Tuning a minibinder against an archaeal ACT-domain protein

The target is an ACT-domain protein from Methanopyri, predicted to be an allosteric regulator of homoserine dehydrogenase.

Target sequence, possibly one domain of the protein: MKRFELDVVLPDKPGQLVKVLEPLSKIGGNVISISHSRDGDRARVHIVFEATEDVAREYSRRISELEGVKILRFGRGPGHETDVVLIGHIVDTDIKDTIDRVNAIQGARVVDVDLEMPDPERESSAGFTLIYEDEEALRKAVQTIEEIAEEKDLVAIFPVEVIQCVRRASS

Starting minibinder, 65 residues: GSRVTITLPIPVGPSVLDSGRARTLRIPVEDEAPYPENEPMTWRELYRLISRNPDRVADAIRRAR

Predicted structure:
């Protein structure tokens, strides 16, 4: 399953959003979020959904045939996003190496680093924001981050949903 | 300051990859303002508290391992 984004413009009338969503549910897509805004007598809708590549391709074909629906964007959305916290003497480590090792994972990327240094003689914390395409990429990122933390004498903190997600047995 | 408890998930076992189960670690810290007791702490608020108390959080995690 991958994440996709769709931006459409619809008439601001009853039932128009259903016309866009119903084909997705019929072919096995899963809606993650919907954002709806009004622009005059039209509605702009941003939909994030999960589907296989084949389902997303079929969905694109079906909604392109709908009258009154204007597609502004359809494609791979950003993957899942999560934060990881590292604690330790981070300024003394090679932060570029840390970022490069995560970015070497296919389907994962560091998109933000927030370093908080309350005192030069104390440990610091860094918040890393990752995006990932699927659970396998996330699992590899977690493994890499744990290896880095051991090598560099850091403490890593993962959100509970990450811990639960990456439990998948290796096979 | 006000007494606030950081509630962190930590993996059961030496690695996140071993079990995928989490347990709760509770770490009392002080903050400038009380945290509303009836609201779940967001990850952003948690990171802020960790960032102001890095030594205490890291020590608590090391002891819990």
């Amino acid at each position: 399953m991958k994440r996709f984004e769709l931006d459409v413009v619809l008439p601001d009338k009853p039932g128009q959003l259903v016309k866009v969503l119903e084909p997705l549910s019929k072919i096995g897509g899963n809606v993650i979020s919907i954002s709806h805004s009004r622009d005059g007598d039209r509605a702009r809708v941003h939909i994030v959904f999960e589907a296989t590549e084949d389902v997303a391709r079929e969905y694109s074909r079906r909604i392109s045939e709908l009258e009154g629906v204007k597609i502004l964007r359809f494609g791979r959305g950003p993957g899942h996003e999560t934060d990881v916290v590292l604690i330790g003497h981070i300024v003394d480590t090679d932060i570029k190496d840390t970022i490069d090792r995560v970015n070497a994972i296919q389907g994962a990327r560091v998109v933000d680093v927030d370093l908080e240094m309350p005192d030069p003689e104390r440990e610091s914390s860094a918040g890393f924001t990752l995006i990932y395409e699927d659970e396998e990429a996330l699992r590899k990122a977690v493994q890499t981050i744990e290896e880095i933390a051991e090598e560099k004498d850091l403490v890593a903190i993962f959100p509970v949903e990450v811990i639960q997600c990456v439990r998948r047995a290796s096979s | 300051g006000s007494r606030v408890t950081i509630t962190l998930p930590i993996p059961v076992g030496p690695s996140v990859l071993d079990s995928g189960r989490a347990r709760t670690l509770r770490i009392p810290v002080e903050d400038e303002a009380p945290y509303p007791e009836n609201e779940p702490m967001t990850w952003r608020e948690l990171y802020r508290l960790i960032s102001r108390n890095p030594d205490r959080v890291a020590d608590a995690i090391r002891r819990a391992r």

The site spans strands and helices. The target's strands present hydrophobic Val85, Ile87, Val155 and Ile157 to the binder's two helices, with charged Asp83, Arg122 and Glu123 nearby. The target's helices, bearing Val142, Glu146, Ile163 and Arg167, meet a binder loop and the adjoining strands.

All structures and outcomes here come from computational predictions of the interface, not from measurements. Each mutant is made from the baseline, the best design so far, and compared with it. Mutations are always in the binder.

If we introduce Ser19Glu/Ala22Val, should we expect the binder to improve?

Prediction: No, expect no meaningful change. On the binder's second strand, Ala22 rests against target Ile163, whereas valine only grazes Ile163 and Arg167. In the loop, Glu19 loses serine's faint contact with target Arg167, although the binder's backbone gains hydrogen bonds to that arginine. The starting design remains the baseline.

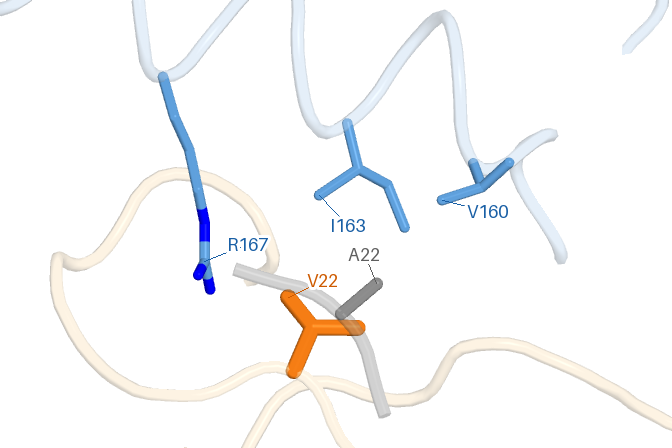
Ala22Val near target Val160, Ile163 and Arg167, with the old side chain gray, the new one orange and target residues blue. Each close-up shows one of several predicted models, with close polar atoms joined by dashes; only those that persist from model to model count as bonds in the text.

Is binding increased, decreased or unchanged by Val16Leu/Tyr47Phe?

Prediction: Unchanged, so the baseline stays. In the binder's first helix, Phe47 keeps tyrosine's packing but lacks the hydroxyl for hydrogen bonding to the backbone of target Asp114 and Gly127, suggesting those bonds are dispensable. In the loop, Leu16 still touches target Phe158 and Ile163 and keeps its backbone bond to Glu146.

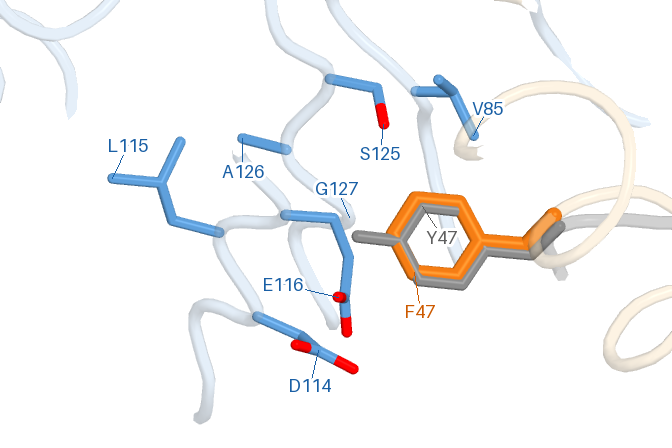
Tyr47Phe among target Val85, Asp114, Glu116 and Gly127.

We need a binder at least as good as the baseline. Does Pro9Val/Asp55Pro clear that bar?

Prediction: Yes, it matches the baseline, without replacing it. On the first strand, Val9 keeps target Val160 and trades Pro159 for Ile163. In the second helix, Pro55 gives up a salt bridge to target Arg122 but also removes a negative charge beside Glu123, effects that may cancel.

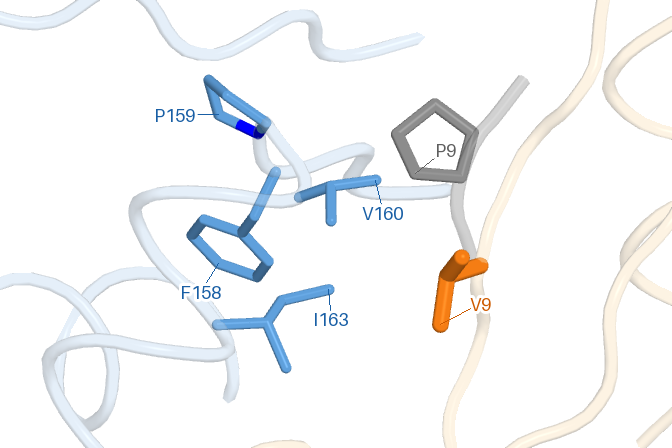
Pro9Val beside target Phe158, Pro159, Val160 and Ile163.

True or false: would Leu8Met/Arg65Tyr boost affinity for the target?

Prediction: False; expected affinity goes down sharply. In the baseline, strand residue Leu8 lies against target Ile157, while the binder's terminal Arg65 brushes target Leu154 and Val155. The mutant cannot be placed reliably on the target. Disturbed packing at Ile157 is plausible, but either mutation could be responsible.

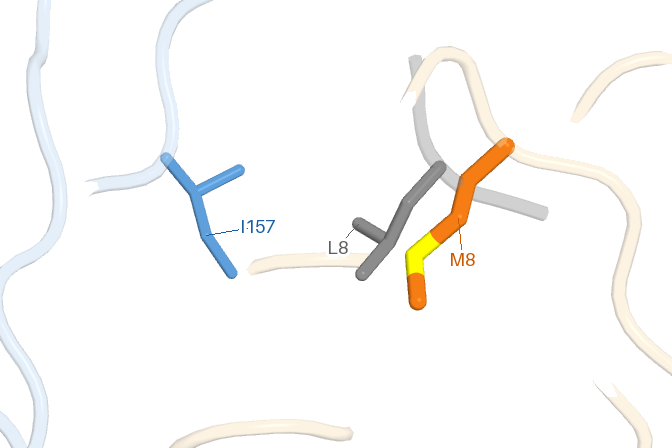
Leu8Met next to target Ile157.

Is Val16Arg/Trp43Asn/Pro54Leu/Arg62Val likely to gain or lose affinity?

Prediction: Likely to lose a great deal, and its bound arrangement is uncertain. Binder Trp43 normally covers target Asp83, Val85 and Pro159, a surface that small, polar asparagine could hardly span. The mutant also brings a charge to the binder position facing target Phe158 and removes the arginine that pairs with target Glu123. Any of these could contribute.

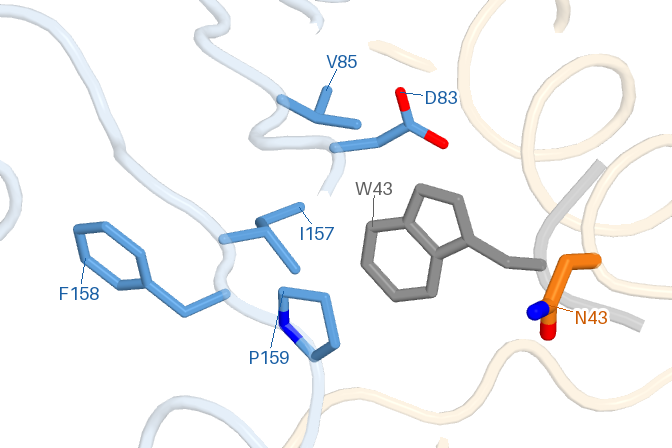
Trp43Asn, overlaid on the baseline's pose, with target Asp83, Val85 and Pro159.

How does Pro9Trp/Ile50Met/Ser51Tyr/Asp55Gln alter the way the binder recognises the target?

Prediction: Recognition worsens, with no dependable picture of the new contacts. In the baseline's first helix, Ile50 meets target Ile87 and Ser51 hydrogen bonds to target Ser125. Large aromatics replacing the binder's compact Pro9 and Ser51 may crowd the interface, though no mutation is tested alone.

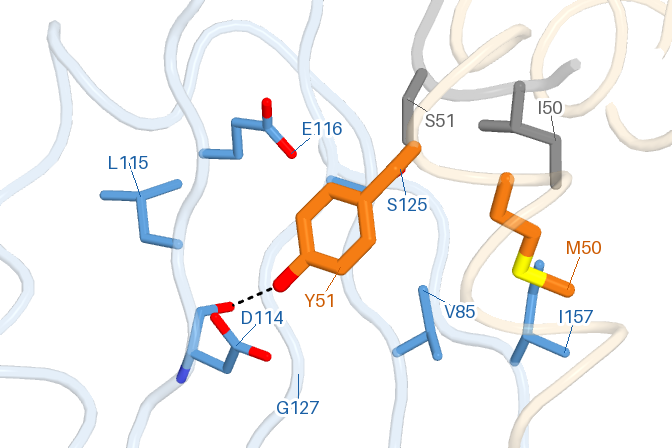
Ser51Tyr and Ile50Met near target Val85, Glu116, Ser125 and Ile157.

Should we expect Leu8Phe/Val16Asn/Leu17Phe/Tyr47Phe to improve the binder?

Prediction: No, expect a steep decline. The complex is too uncertain to read, but Tyr47Phe is tolerated alongside Val16Leu, so suspicion falls on the others. Rings may fit poorly where binder Leu8 meets target Ile157 and binder Leu17 meets target Arg139, Gln143 and Val166. Asparagine also makes a hydrophobic loop position polar.

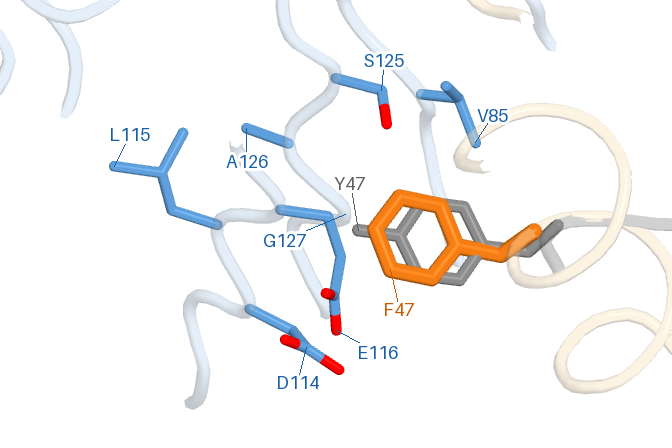
Tyr47Phe with target Val85, Asp114, Glu116 and Ala126.

Would you classify binding after Pro9Met/Ser15Lys/Asp55Gln/Arg62Val as increased, decreased or unchanged?

Prediction: Decreased. The baseline's Ser15 hydrogen bonds to target Glu146, while its Asp55 and Arg62 form salt bridges with target Arg122 and Glu123, respectively. Replacing these polar partners together may loosen both the loop and the second helix, although the mutant's placement is too doubtful to confirm this.

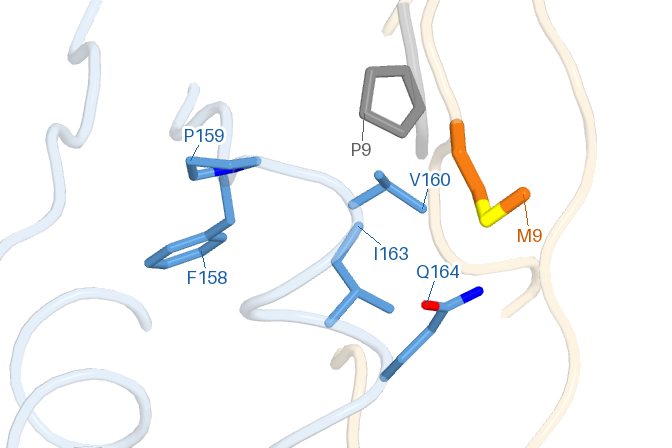
Pro9Met, superimposed on the baseline's pose, near target Pro159, Val160 and Ile163.

Is Arg21Pro/Tyr47Ile/Pro54Ile at least as good as the baseline?

Prediction: No, it falls far short, and no convincing complex emerges. Binder Tyr47 spreads across target Val85, Asp114 and Glu116, binder Pro54 touches target Glu123 and Ser124, and binder Arg21 skims target Ile163. Because proline restricts the backbone, adding one and removing another could alter the binder's shape. Branched isoleucine may also suit position 47 poorly.

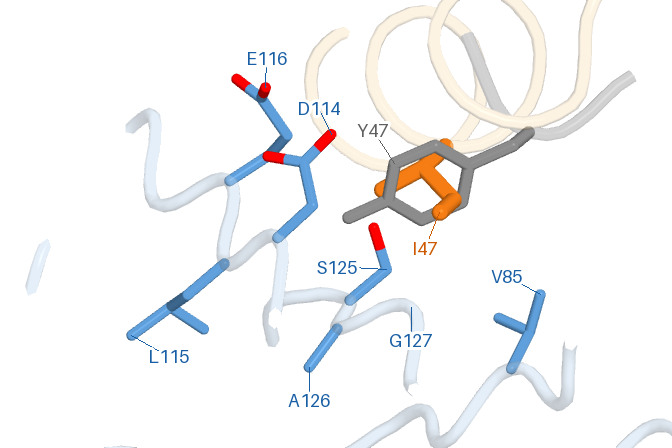
Tyr47Ile facing target Val85, Asp114, Glu116 and Gly127.

True or false: would Val16Met/Ser19Glu/Ala58Leu raise affinity?

Prediction: False; computed affinity goes down. Binder Met16 retains target Phe158 and Ile163, and Glu19 finds no lasting partner. Binder Leu58 reaches beyond target Ile87 to Glu123 and Val155, but its helix neighbours pay: Asp55 loses packing on target Arg122, and Arg62 on target Val155. The larger side chain may displace them, outweighing a new salt bridge from binder Arg62 to target Asp153.

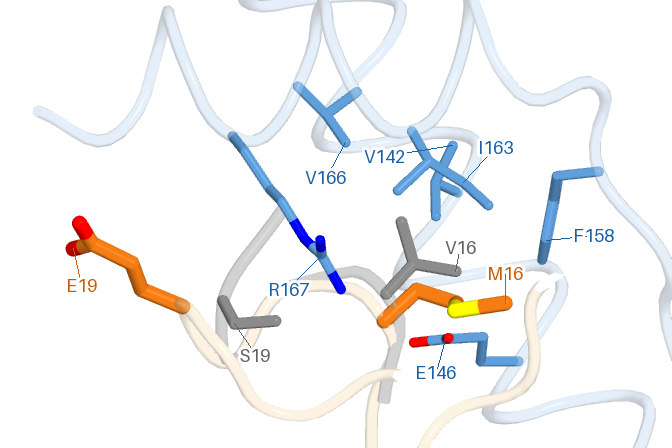
Val16Met and Ser19Glu near target Glu146, Phe158, Ile163 and Arg167.

Should Pro9Lys/Val16Trp/Val57Met/Ile61Val gain or lose affinity?

Prediction: Likely to lose affinity, and heavily. In the baseline's second helix, Val57 sits on target Ile87, and Ile61 on target Val155 and Ile157. Resizing both may spoil that fit, while tryptophan may be too bulky for the binder's loop. With the mutant's position unresolved, these remain inferences.

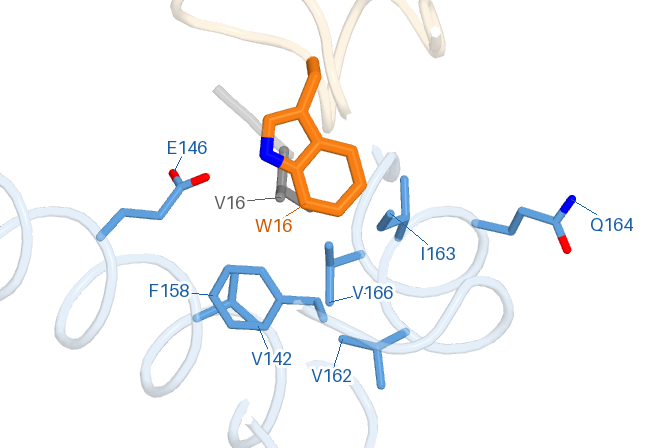
Val16Trp, placed on the baseline's pose, among target Val142, Glu146, Phe158 and Ile163.

What does Arg21Glu/Ala22Ile/Met41Leu do to recognition of the target?

Prediction: Recognition improves, and this mutant becomes the baseline. Binder Ile22 keeps alanine's contact with target Ile163 and extends to Arg167. Binder Glu21 lightly touches that arginine, where a negative charge is plausibly more welcome than a positive one, and Leu41 now brushes target Lys70 and Leu72. The backbone of binder Val16 and Asp18 also bonds to target Arg167, but those bonds appear in neutral mutants too and probably cannot explain the gain alone.

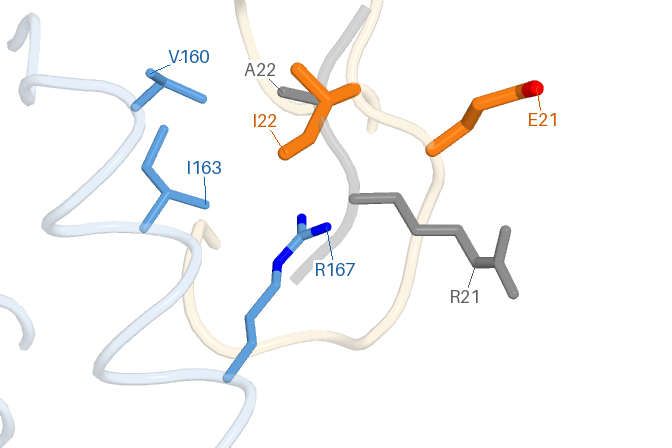
Ala22Ile and Arg21Glu near target Val160, Ile163 and Arg167, with the old binder overlaid on the new pose.

If we now introduce Asp18Leu/Ile22Arg, should the binder improve?

Prediction: No, expect a large decline, with no trustworthy bound structure. Arginine puts a positive charge where binder Ile22 nestles against target Ile163 and Arg167, inviting repulsion. Binder Asp18 bonds to target Arg167 through its backbone, so leucine there might act by changing the loop's shape.

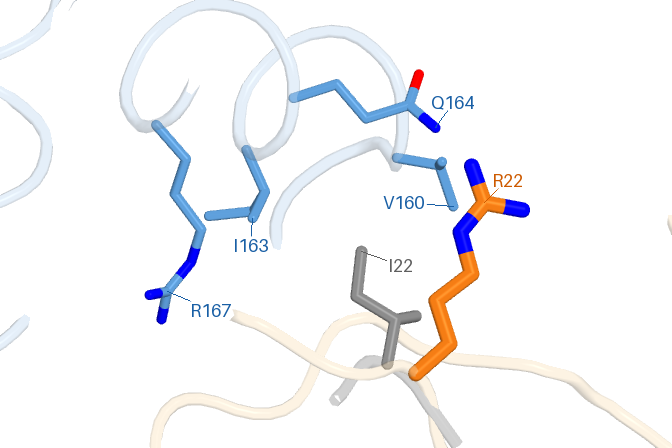
Ile22Arg beside target Val160, Ile163, Gln164 and Arg167.

Does Pro9Arg/Val16Pro/Trp43Phe/Tyr47Phe leave binding increased, decreased or unchanged?

Prediction: Decreased, and the binder shifts on the target. Its Pro16, which has no backbone NH to donate, no longer hydrogen bonds to target Glu146, and the bond to Arg167 goes too. Binder Phe43 loses tryptophan's hydrogen bond to target Asp83 and its reach to Pro159, while binder Arg9 leaves target Val160. Several anchors seem to weaken together.

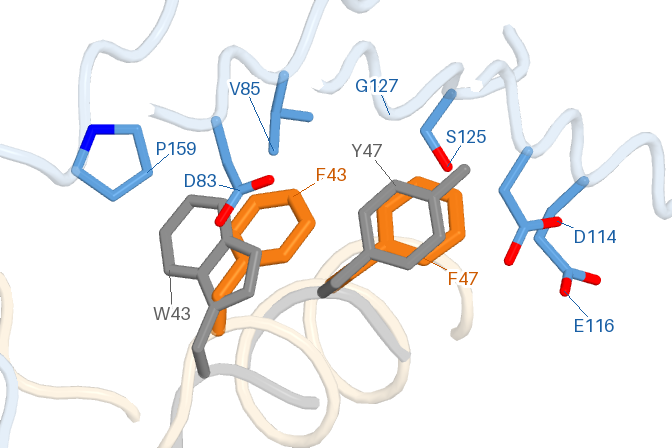
Tyr47Phe and Trp43Phe near target Asp83, Val85, Glu116 and Pro159, with the old binder superimposed on the new pose.

We want to match the baseline at least. Does Leu8Met/Pro11Thr/Ile61Glu manage that?

Prediction: No, it misses by a wide margin and has no well-defined placement. Glutamate at binder position 61 would bury a charge against target Val155 and Ile157, which is usually costly. However, binder Pro11 normally contacts target Ile163, and Leu8Met again accompanies a large drop, so the blame may be shared.

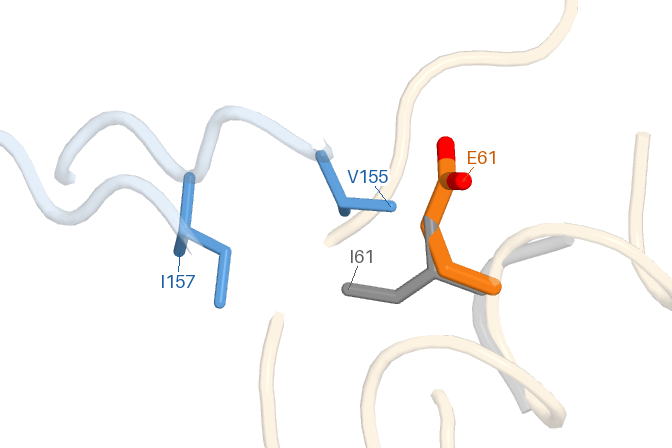
Ile61Glu, overlaid on the baseline's pose, against target Val155 and Ile157.

True or false: would Ser19Ala/Tyr47Lys/Arg48Asp/Asp55Glu boost affinity?

Prediction: True, modelled affinity goes up, making this the baseline. Binder Lys47 gives up tyrosine's contacts around target Asp114, keeps Val85 and forms a salt bridge with Asp83. Its hydrocarbon stem and charged tip seem suited to that mixed patch. Binder Glu55 preserves the salt bridge to target Arg122 and adds packing against Arg122 and Glu123. Binder Ala19 and Asp48 make no persistent contact, though indirect contributions remain possible.

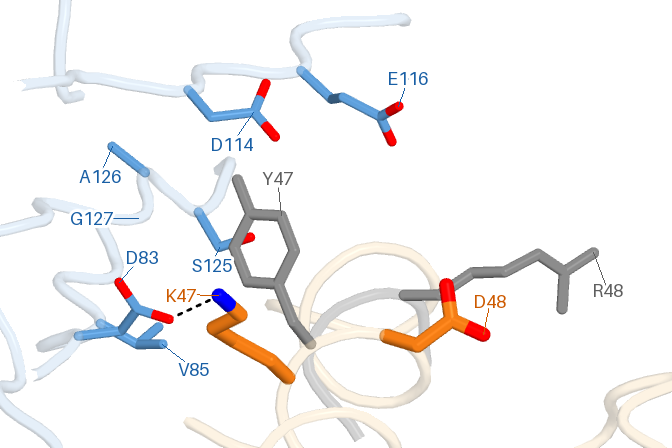
Tyr47Lys and Arg48Asp with target Asp83, Val85, Asp114 and Glu116.

Is Leu46Lys/Asn53His likely to gain or lose affinity?

Prediction: Likely to gain affinity, and both mutations are kept. Neither binder position, 46 in the first helix or 53 in the following loop, steadily touches the target before or after. Elsewhere, binder Trp43 gains a hydrogen bond to the backbone of target Asp83, binder Pro9 reaches target Ile163, and binder Leu17 takes over from Val16 against target Val142. These rearrangements do not clearly explain the gain.

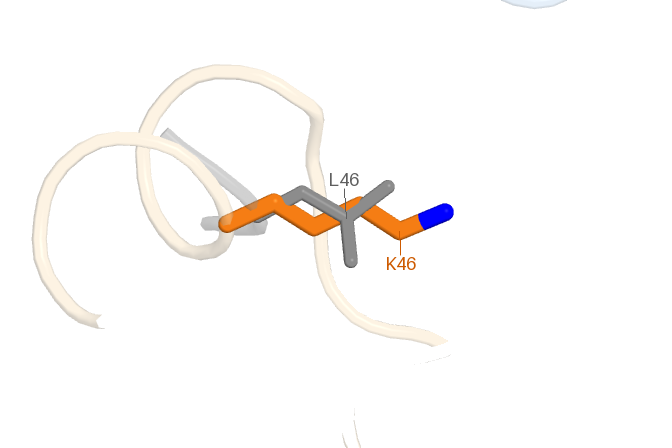
Leu46Lys, with no target residue near enough to draw.

The best design carries Ser19Ala/Arg21Glu/Ala22Ile/Met41Leu/Leu46Lys/Tyr47Lys/Arg48Asp/Asn53His/Asp55Glu and is predicted to be far better than the start.

Final sequence: GSRVTITLPIPVGPSVLDAGEIRTLRIPVEDEAPYPENEPLTWREKKDLISRHPERVADAIRRAR

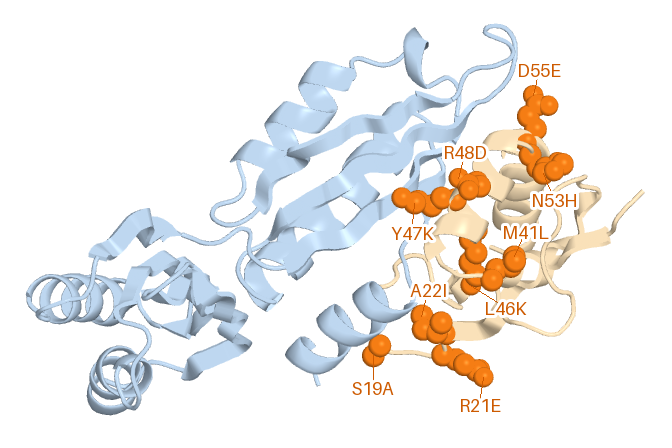
The final complex, with the target pale blue, the binder pale orange and side chains that differ from the start as orange spheres.

Against this target, the predictions favor closely fitted hydrophobic side chains bordered by complementary charges. Binder Leu8, Ile50, Val57, Ala58 and Ile61 cover the target patch of Ile87, Val155 and Ile157, while binder Trp43 spans target Asp83, Val85 and Pro159. At the target's helices, the favored binder has moderately sized nonpolar residues at 9, 16, 17 and 22, and a loop backbone able to hydrogen bond with target Glu146 and Arg167.

Around that core, the predictions favor binder Lys47, Glu55 and Arg62 opposite target Asp83, Arg122 and Glu123, respectively. They disfavor designs that put charge at binder positions 16, 22 or 61, shrink Trp43, replace Leu8, or add substantial bulk at snug positions such as 16 and 58. Because every mutant combines mutations, these preferences are firmer as a pattern than for any single residue.